# Tuning an antibody Fv against a Brevundimonas LuxR-type domain

The target is an HTH luxR-type domain-containing protein from Brevundimonas.

Target sequence: MRQTPPFPLPARALTHRQRQCLTLAAEGLTSARIGTALGLSPRTVDEHLADACNLLGVRTRIQAVARLTAALSDSPTPVSTPP

Starting antibody Fv: VH: EVQLLESGGGLVQPGGSLRLSCAVSGITVSNYQMNWVRQAPGKGLEWIGIIYGNGRTDYATWAKGRFTISRDNSKNTVYLQMNSLRAEDTAVYYCARENKAGYNLAAIDLWGQGTLVTVSS VL: DIQMTQSPSSVSASVGDRVTITCQSSPSDGEVVVSWYQQKPGKAPKLLIYEASKLQSGVPSRFSGSGSGTDFTLTISSLQPEDFATYYCGGLASDGSPFTFGGGTKVEIK

Computed backbone of the complex, before any changes:
């Protein structure tokens, strides 16, 4: 019904880097492998993923991945803006 | 320097309500998951609940329904609303920050000094 | 909620002794992440160990943590006078169960 820039899905609440890190974590990459893929230290990856967890309202990466996966499988039916 | 300062404790009658505050300085509070933990005199630590950056909360099963965590980002402050208080709620109440280190958020690395709540006639 | 069963409830030891404290989580569908805390009388707790075995910055190296699955251990390799305190484990299961503290272990200096 919506999904304009100011109405983010849970994944859209994340920064670009946070989404990149979480997407790669969902594919099973470790922080070290994510860091290699993105040119970031493993510590910086850990911080991005912790921030993603905080923004998604979960305590673990597995829960954050589940939130990301659920948001991506929602039907992208446009949401009409109320009159 | 990051500081957490709890306030609002004191003497309250059974059945009463009390709101505790945790004033946070040195960090933006919504960037961290913030916990409330209590400790009755002579007893162990008891986790109450957590508030996430998006405002979602989780609670220990015993705390649900009576205790509510909230946050005011403009004041950089976290609250604990306690209702229907009983004698067994007498405790020191701590505000505490979740650590960002590591792969899971399960390390409470910074604690306030605590505020005492006494529930007594 | 998961349960963290901590033992012993107290231990009396001499300076220089090796002290071992255990924490056992109830079964869960997810991996359990364990942290360890020290609390001295009248003070707030202090984080010692996170992710079962990682030492928090500023914590002496005589403290170490180990374990996996459901069984976790905190070890003080050579007890010092300042280590008189109560120690708590805390556990979080990745299945979304609430964080839970163990019952605590009081370490008393003989």
């Amino acid at each position: 019904m919506r999904q304009t820039p100011p109405f983010p899905l849970p994944a859209r609440a994340l920064t670009h880097r946070q989404r990149q890190c979480l997407t790669l974590a969902a594919e099973g990459l470790t922080s070290a492998r994510i860091g290699t893929a993105l040119g970031l230290s493993p510590r910086t990856v850990d911080e991005h993923l912790a921030d993603a967890c905080n923004l998604l309202g979960v305590r673990t990466r597995i829960q954050a991945v589940a939130r990301l996966t659920a948001a991506l499988s929602d039907s992208p039916t446009p949401v009409s803006t109320p009159p | 320097e990051v500081q957490l300062l709890e306030s609002g404790g004191g003497l309250v009658q059974p059945g009463g309500s009390l709101r505790l505050s945790c004033a946070v300085s040195g960090i933006t509070v919504s960037n961290y998951q913030m916990n409330w933990v209590r400790q009755a005199p002579g007893k162990g630590l008891e986790w109450i609940g957590i508030i996430y950056g998006n405002g979602r909360t989780d609670y220990a099963t015993w705390a649900k329904g009576r205790f509510t965590i909230s946050r005011d980002n403009s004041k950089n402050t976290v609250y604990l609303q306690m209702n229907s208080l009983r004698a067994e709620d007498t405790a020191v109440y701590y505000c505490a920050r979740e650590n960002k280190a590591g792969y899971n958020l399960a390390a409470i690395d910074l604690w306030g000094q605590g505020t005492l709540v006494t529930v007594s006639s | 909620d998961i349960q963290m069963t901590q033992s012993p409830s107290s231990v009396s030891a001499s300076v220089g002794d090796r002290v071992t404290i255990t924490c056992q989580s109830s079964p869960s569908d997810g991996e359990v992440v364990v942290s360890w805390y020290q609390q001295k009388p009248g003070k707030a707790p202090k984080l010692l160990i996170y992710e079962a075995s990682k030492l928090q910055s500023g914590v002496p190296s005589r403290f170490s943590g180990s374990g996996s699955g459901t069984d976790f251990t905190l070890t003080i390799s050579s007890l010092q006078p300042e280590d008189f305190a109560t120690y708590y484990c805390g556990g979080l299961a990745s299945d979304g169960s609430p964080f839970t503290f163990g019952g605590g272990t009081k370490v008393e200096i003989k």

Every structure and outcome here is a prediction, and none comes from measurement.

## CDR-H3 and the target's Arg59 loop

The first variant, E98D in the heavy chain (HC; the light chain is LC, and each is numbered sequentially), scores far above the starting design. HC Glu98, in CDR-H3, forms a salt bridge with target Arg59, and Asp keeps it with a side chain one carbon shorter. HC Asn35 gains a hydrogen bond to the same arginine, and LC Leu92 now touches target Thr60. The shorter acid may let Arg59 settle closer to its other partners. This variant becomes the running best.

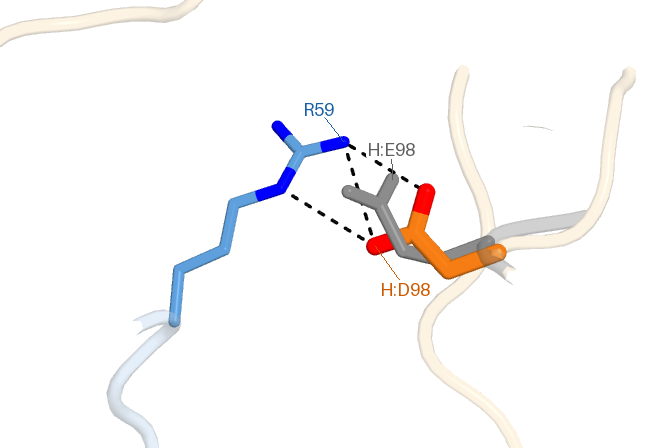
HC E98D beside target Arg59, with the old side chain in gray, the new one in orange and the target in blue. Dashes in these pictures mark polar contacts in a single prediction; a bond that most other predictions lack is treated as absent in the text.

HC N104F, also in CDR-H3, is predicted to bind far worse than the running best. Asn104 rests against target Thr60 and hydrogen-bonds to the backbone of target Arg61. Phe still reaches Thr60, but its ring has no polar group to make that bond. The lost bond and the added bulk probably both hurt, and Asn stays.

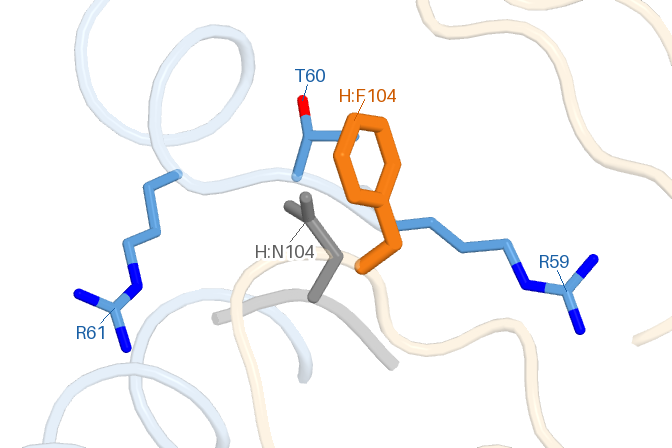
HC N104F with target Arg59, Thr60 and Arg61.

HC Q33P/L105V scores above the running best. In CDR-H1, Pro33 lies against target Asn54, as Gln did. In CDR-H3, Val105 keeps leucine's contact with target Ala50, but loses its packing and backbone hydrogen bonds with target Arg59. The bond from HC Tyr103 to target Arg61 also goes, as does the contact between LC Leu92 and target Thr60. These losses do not explain the gain, and neither mutation can be credited alone. Both are carried forward.

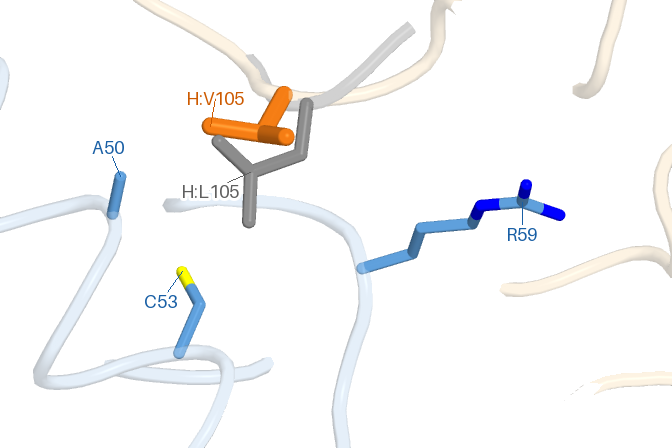
HC L105V with target Ala50, Cys53 and Arg59.

## CDR-H2 and the neighboring heavy-chain loops

With HC I50K/Y103M, the design falls far below the running best. Ile50, in CDR-H2, sits against target Arg59, whereas Lys finds no lasting partner on the target. Met103 keeps tyrosine's packing with target Arg61 and adds a backbone bond to it, but leaves target Ser31.

Arg59 also changes partners, giving up HC Asn35 and Asp98 for HC Asp58 and the backbone of LC Gly96 and Ser97, while LC Ser94 loses its bond to target Thr60. The lysine's positive charge plausibly drives the arginine from its place, though the pair does not isolate that effect. Neither mutation is kept.

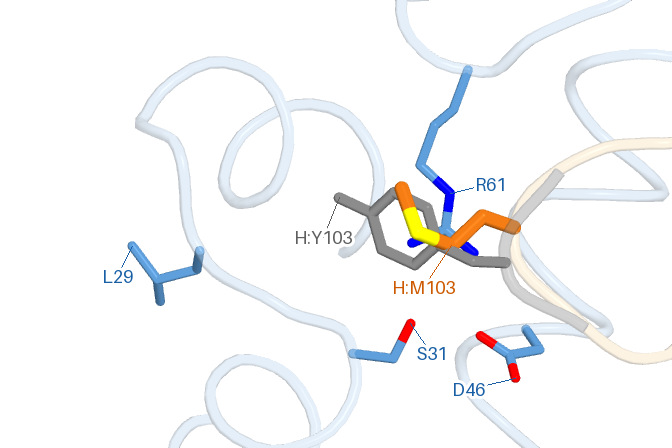
HC Y103M with target Leu29, Ser31, Asp46 and Arg61.

HC S30D/Y52K scores far below the running best. Before the change, the backbone of Ser30 in CDR-H1 bonds to target Asn54, and Tyr52 in CDR-H2 lies across target Gly57, Val58 and Arg59. The variant cannot be placed reliably on the target, so its contacts are unknown. Trading a broad ring for a positive charge near Arg59 is one possible cause, but Asp30 may contribute. Both mutations are dropped.

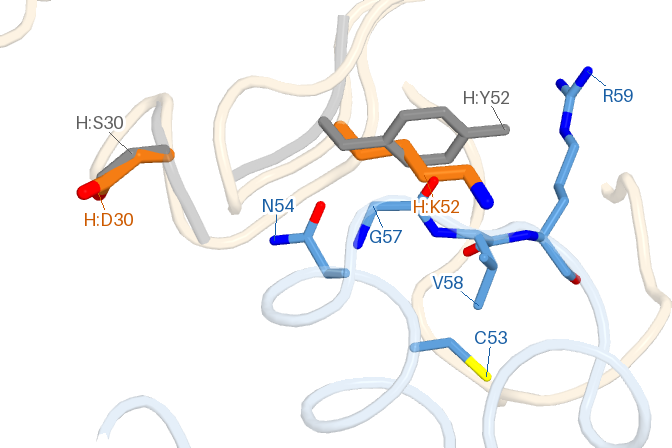
HC S30D/Y52K laid onto the earlier design's pose, with target Cys53, Asn54, Gly57, Val58 and Arg59.

HC I108F, in CDR-H3, is predicted to bind worse. Ile and Phe both only graze target Arg59. The backbones of HC Gly102 and Tyr103 gain bonds to target Arg61, but LC Phe99 loses contact with Arg59. The larger ring may disturb the arginine's surroundings, and the running best keeps Ile.

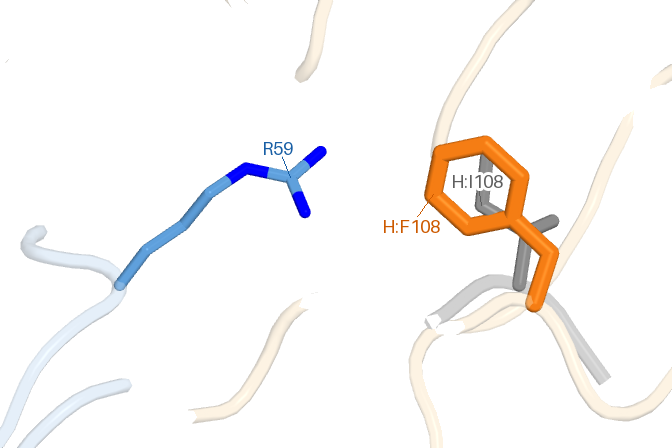
HC I108F near target Arg59.

## CDR-L3 and CDR-H1

LC L92M/G96S, in CDR-L3, scores about level with the running best. Met92 takes over leucine's contact with target Arg59, one hydrophobic chain standing in for another. Ser96 makes a backbone hydrogen bond to target Gln63, which Gly hardly reached, while HC Asn104 loses its bond to target Arg61. The gain and loss may cancel, and the pair is not adopted.

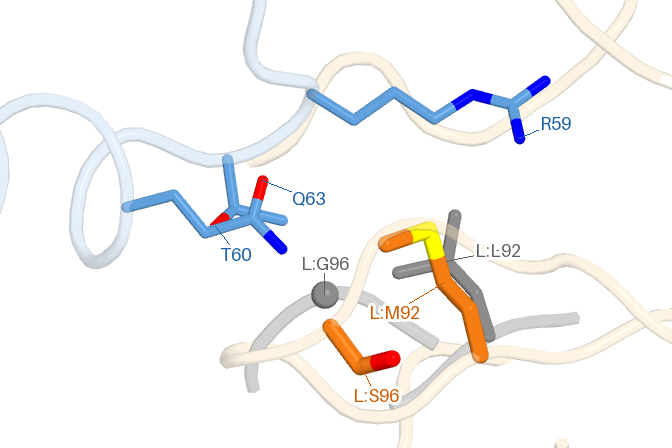
LC L92M/G96S with target Arg59, Thr60 and Gln63.

HC P33L/LC A93D is predicted to bind better than the running best. Where Pro33 meets only target Asn54, the longer Leu also reaches target Arg59, which HC Tyr52 stops touching. HC Val105 gains contact with target Cys53, and the backbone of HC Tyr103 bonds to target Arg61 again. LC position 93 has no consistent target contact as either Ala or Asp.

Leucine's extra packing is the more visible explanation, but Asp could shape CDR-L3 or attract this arginine-rich surface from a distance. Both mutations join the running best.

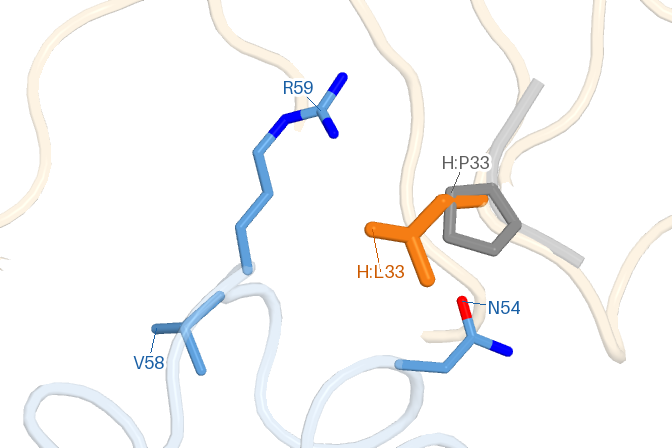
HC P33L with target Asn54, Val58 and Arg59.

HC L33P/LC D95N leaves predicted binding about the same. Pro33 keeps target Asn54 but gives up target Arg59, which HC Tyr52 touches again. LC Asp95 only skims target Ile62 and Gln63, whereas Asn95 bonds to Gln63 through its backbone.

Elsewhere, HC Lys100 and Tyr103 gain packing with target Glu47 and Ser31, respectively. HC Asn54 loses its bond to target Leu55, and HC Asn104 and Val105 lose packing with target Thr60 and Ala50. Either Leu33 matters little or the other changes make up for its removal. The running best stands.

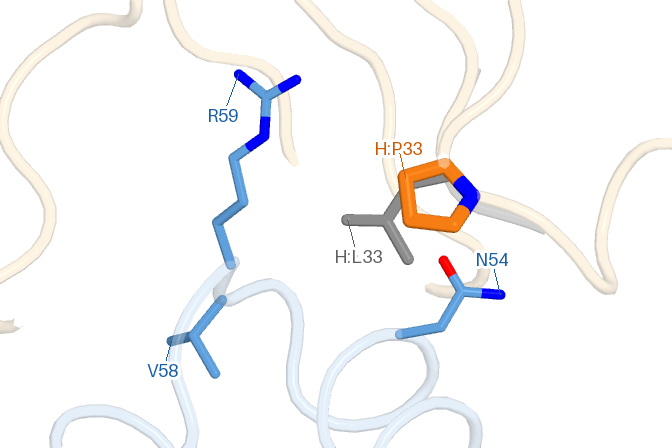
HC L33P with target Asn54, Val58 and Arg59.

## CDR-H3 between target Ala50 and Arg61

HC V105M/LC D95N scores below the running best. In that design, Val105 nestles against target Ala50, Cys53 and Arg59, and its backbone hydrogen-bonds to Arg59. Met preserves the backbone bonding but packs only against Ala50. LC position 95 stays at the fringe of target Ile62 and Gln63. HC Tyr52 gains contact with Arg59, and HC Arg56 loses packing with target Gly57. A long, flexible chain may fit here less well than compact valine. The pair is set aside.

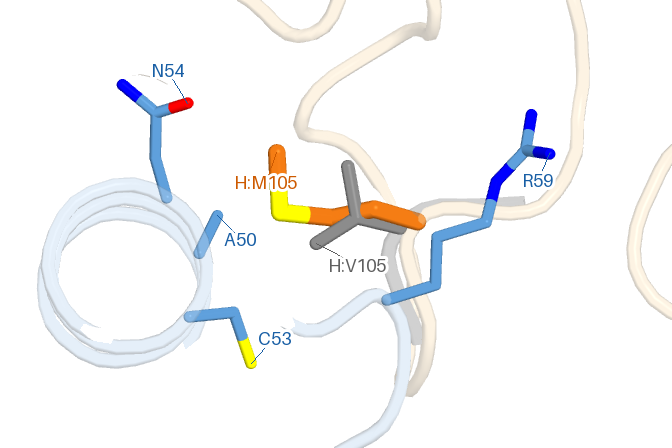
HC V105M with target Ala50, Cys53, Asn54 and Arg59.

HC Y103Q makes no clear difference to predicted binding. Like Tyr, Gln lies against target Arg61 and bonds to it through the backbone, and neighboring HC Gly102 adds a backbone bond to target Asp46. The aromatic ring therefore seems dispensable, which makes Lys50 the likelier culprit in I50K/Y103M. The running best retains Tyr.

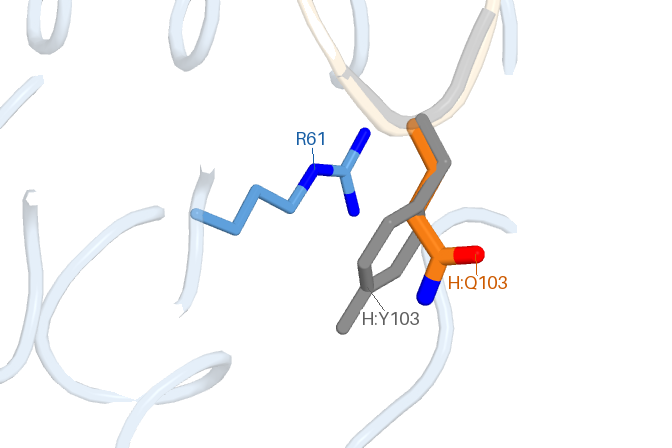
HC Y103Q beside target Arg61.

The HC N104D/V105M variant is predicted to bind worse. Asp104 keeps asparagine's contact with target Thr60 and its bond to the backbone of target Arg61. Met105 keeps its backbone bonding and touches target Ala50, Cys53 and Asn54, but lacks valine's packing with target Arg59. That loss could matter, as could the cost of pulling a charged Asp away from water. Neither mutation goes forward.

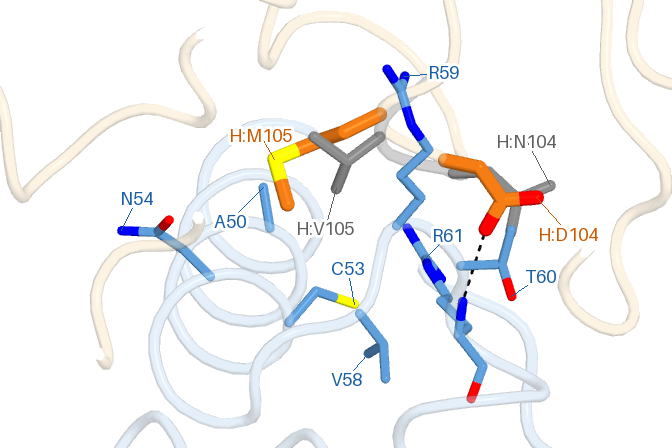
HC N104D/V105M with target Ala50, Cys53, Asn54 and Val58 through Arg61.

HC Y103Q/V105M lands below the running best. Gln103 again preserves tyrosine's contacts with target Arg61, while Met105 trades packing with target Arg59 for target Asn54. In CDR-H2, HC Tyr52 picks up Arg59, but HC Asn54 loses its bond to target Leu55 and HC Arg56 its packing with target Gly57. Since Y103Q alone is neutral, methionine is the likelier cause. The pair is discarded.

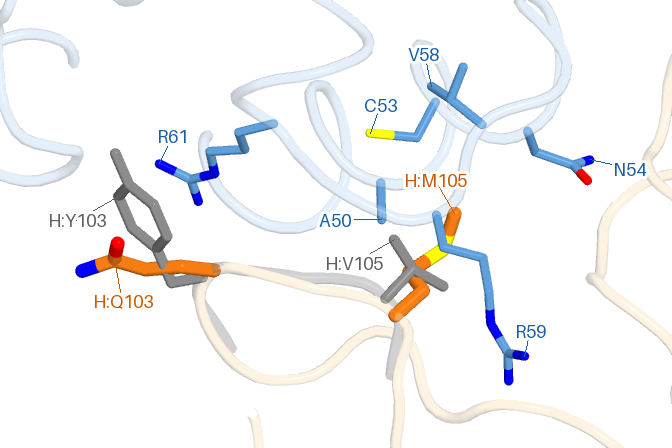
HC Y103Q/V105M with target Ala50, Cys53, Asn54, Val58, Arg59 and Arg61.

On its own, HC V105M scores below the running best. Met holds on to target Ala50 and the backbone bonds, but loses valine's packing with target Cys53 and Arg59. Once more, HC Tyr52 gains Arg59 and HC Arg56 stops packing against target Gly57.

Methionine is thus enough to lower predicted binding. In every variant containing it, position 105 loses its packing with Arg59, suggesting that a short, branched side chain better fits this junction of target helix and loop. Val stays.

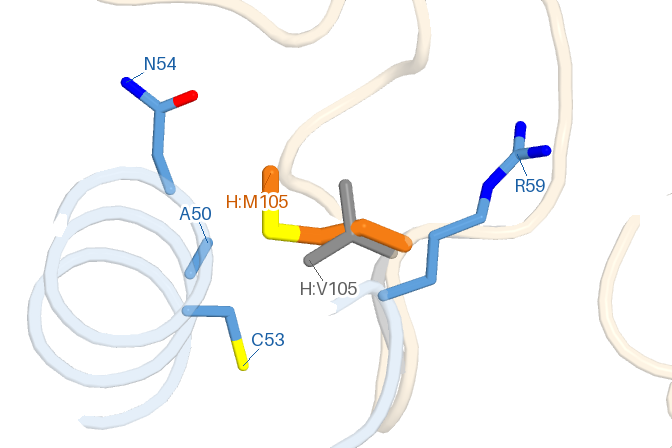
HC V105M among target Ala50, Cys53, Asn54 and Arg59.

## CDR-H1 together with CDR-H3

For HC L33P/N104D, predicted binding is worse than for the running best. Pro33 retains target Asn54 and cedes target Arg59 to HC Tyr52, while HC Val105 loses target Cys53. Asp104 makes the same contacts as Asn with target Thr60 and Arg61. Proline was tolerated alongside LC D95N, so suspicion falls on the new charge, although N104D is never tested alone. Both mutations are left behind.

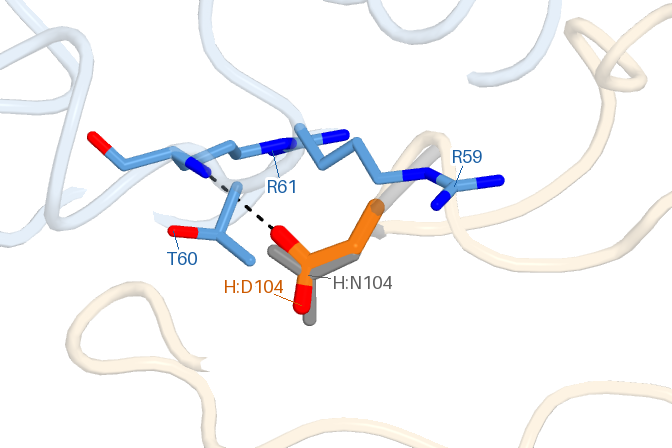
HC N104D with target Arg59, Thr60 and Arg61.

HC L33P/I108F scores below the running best. Pro33 again gives up target Arg59 as HC Tyr52 gains it, and HC Val105 loses target Cys53. Ile108 has no persistent target contact in the running best, and Phe merely brushes Arg59, while HC Gly102 gains a backbone bond to target Arg61. The outcome agrees with I108F alone, though proline may share the cost. Neither is kept.

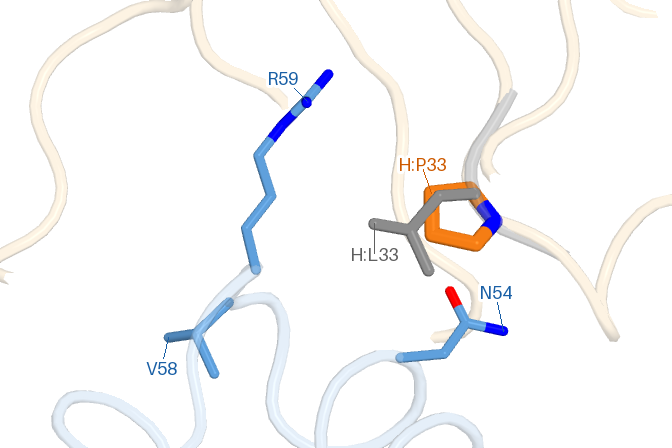
HC L33P near target Asn54, Val58 and Arg59.

## The whole interface

The best design overall carries HC Q33L/E98D/L105V and LC A93D. It is predicted to bind far better than the starting Fv, and its interface is modelled with confidence.

Final design: VH: EVQLLESGGGLVQPGGSLRLSCAVSGITVSNYLMNWVRQAPGKGLEWIGIIYGNGRTDYATWAKGRFTISRDNSKNTVYLQMNSLRAEDTAVYYCARDNKAGYNVAAIDLWGQGTLVTVSS VL: DIQMTQSPSSVSASVGDRVTITCQSSPSDGEVVVSWYQQKPGKAPKLLIYEASKLQSGVPSRFSGSGSGTDFTLTISSLQPEDFATYYCGGLDSDGSPFTFGGGTKVEIK

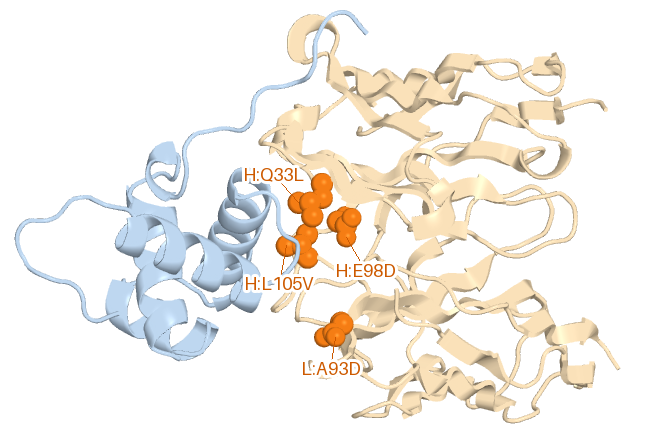
The final complex, with the target in pale blue, the binder in pale orange and the side chains that differ from the start as orange spheres.

The predictions favor a binder built around target Arg59. A short acid at HC 98 pairs with its charge, and this Asp is the only improvement traced to a single mutation. HC Asn35 adds a hydrogen bond, while HC Leu33, HC Val105 and LC Leu92 supply hydrophobic packing. Compact Val is preferred at HC 105, and a neutral amide at HC 104, where Asn bonds to the backbone of target Arg61.

Around that center, the backbones of HC Ser30, Asn31 and Gly53 hold target Asn54, the ring of HC Tyr52 covers target Gly57 and Val58, and HC Lys100 pairs with target Asp51, though none of these is tested alone. HC 103 accepts Gln as readily as Tyr, and CDR-L3 appears to tolerate modest changes.

The predictions argue against Phe at HC 104 or 108 and Met at HC 105. On the weaker evidence of paired mutations, they also disfavor Asp at HC 104 and Lys at HC 50 or 52, where it would put a positive charge beside target Arg59.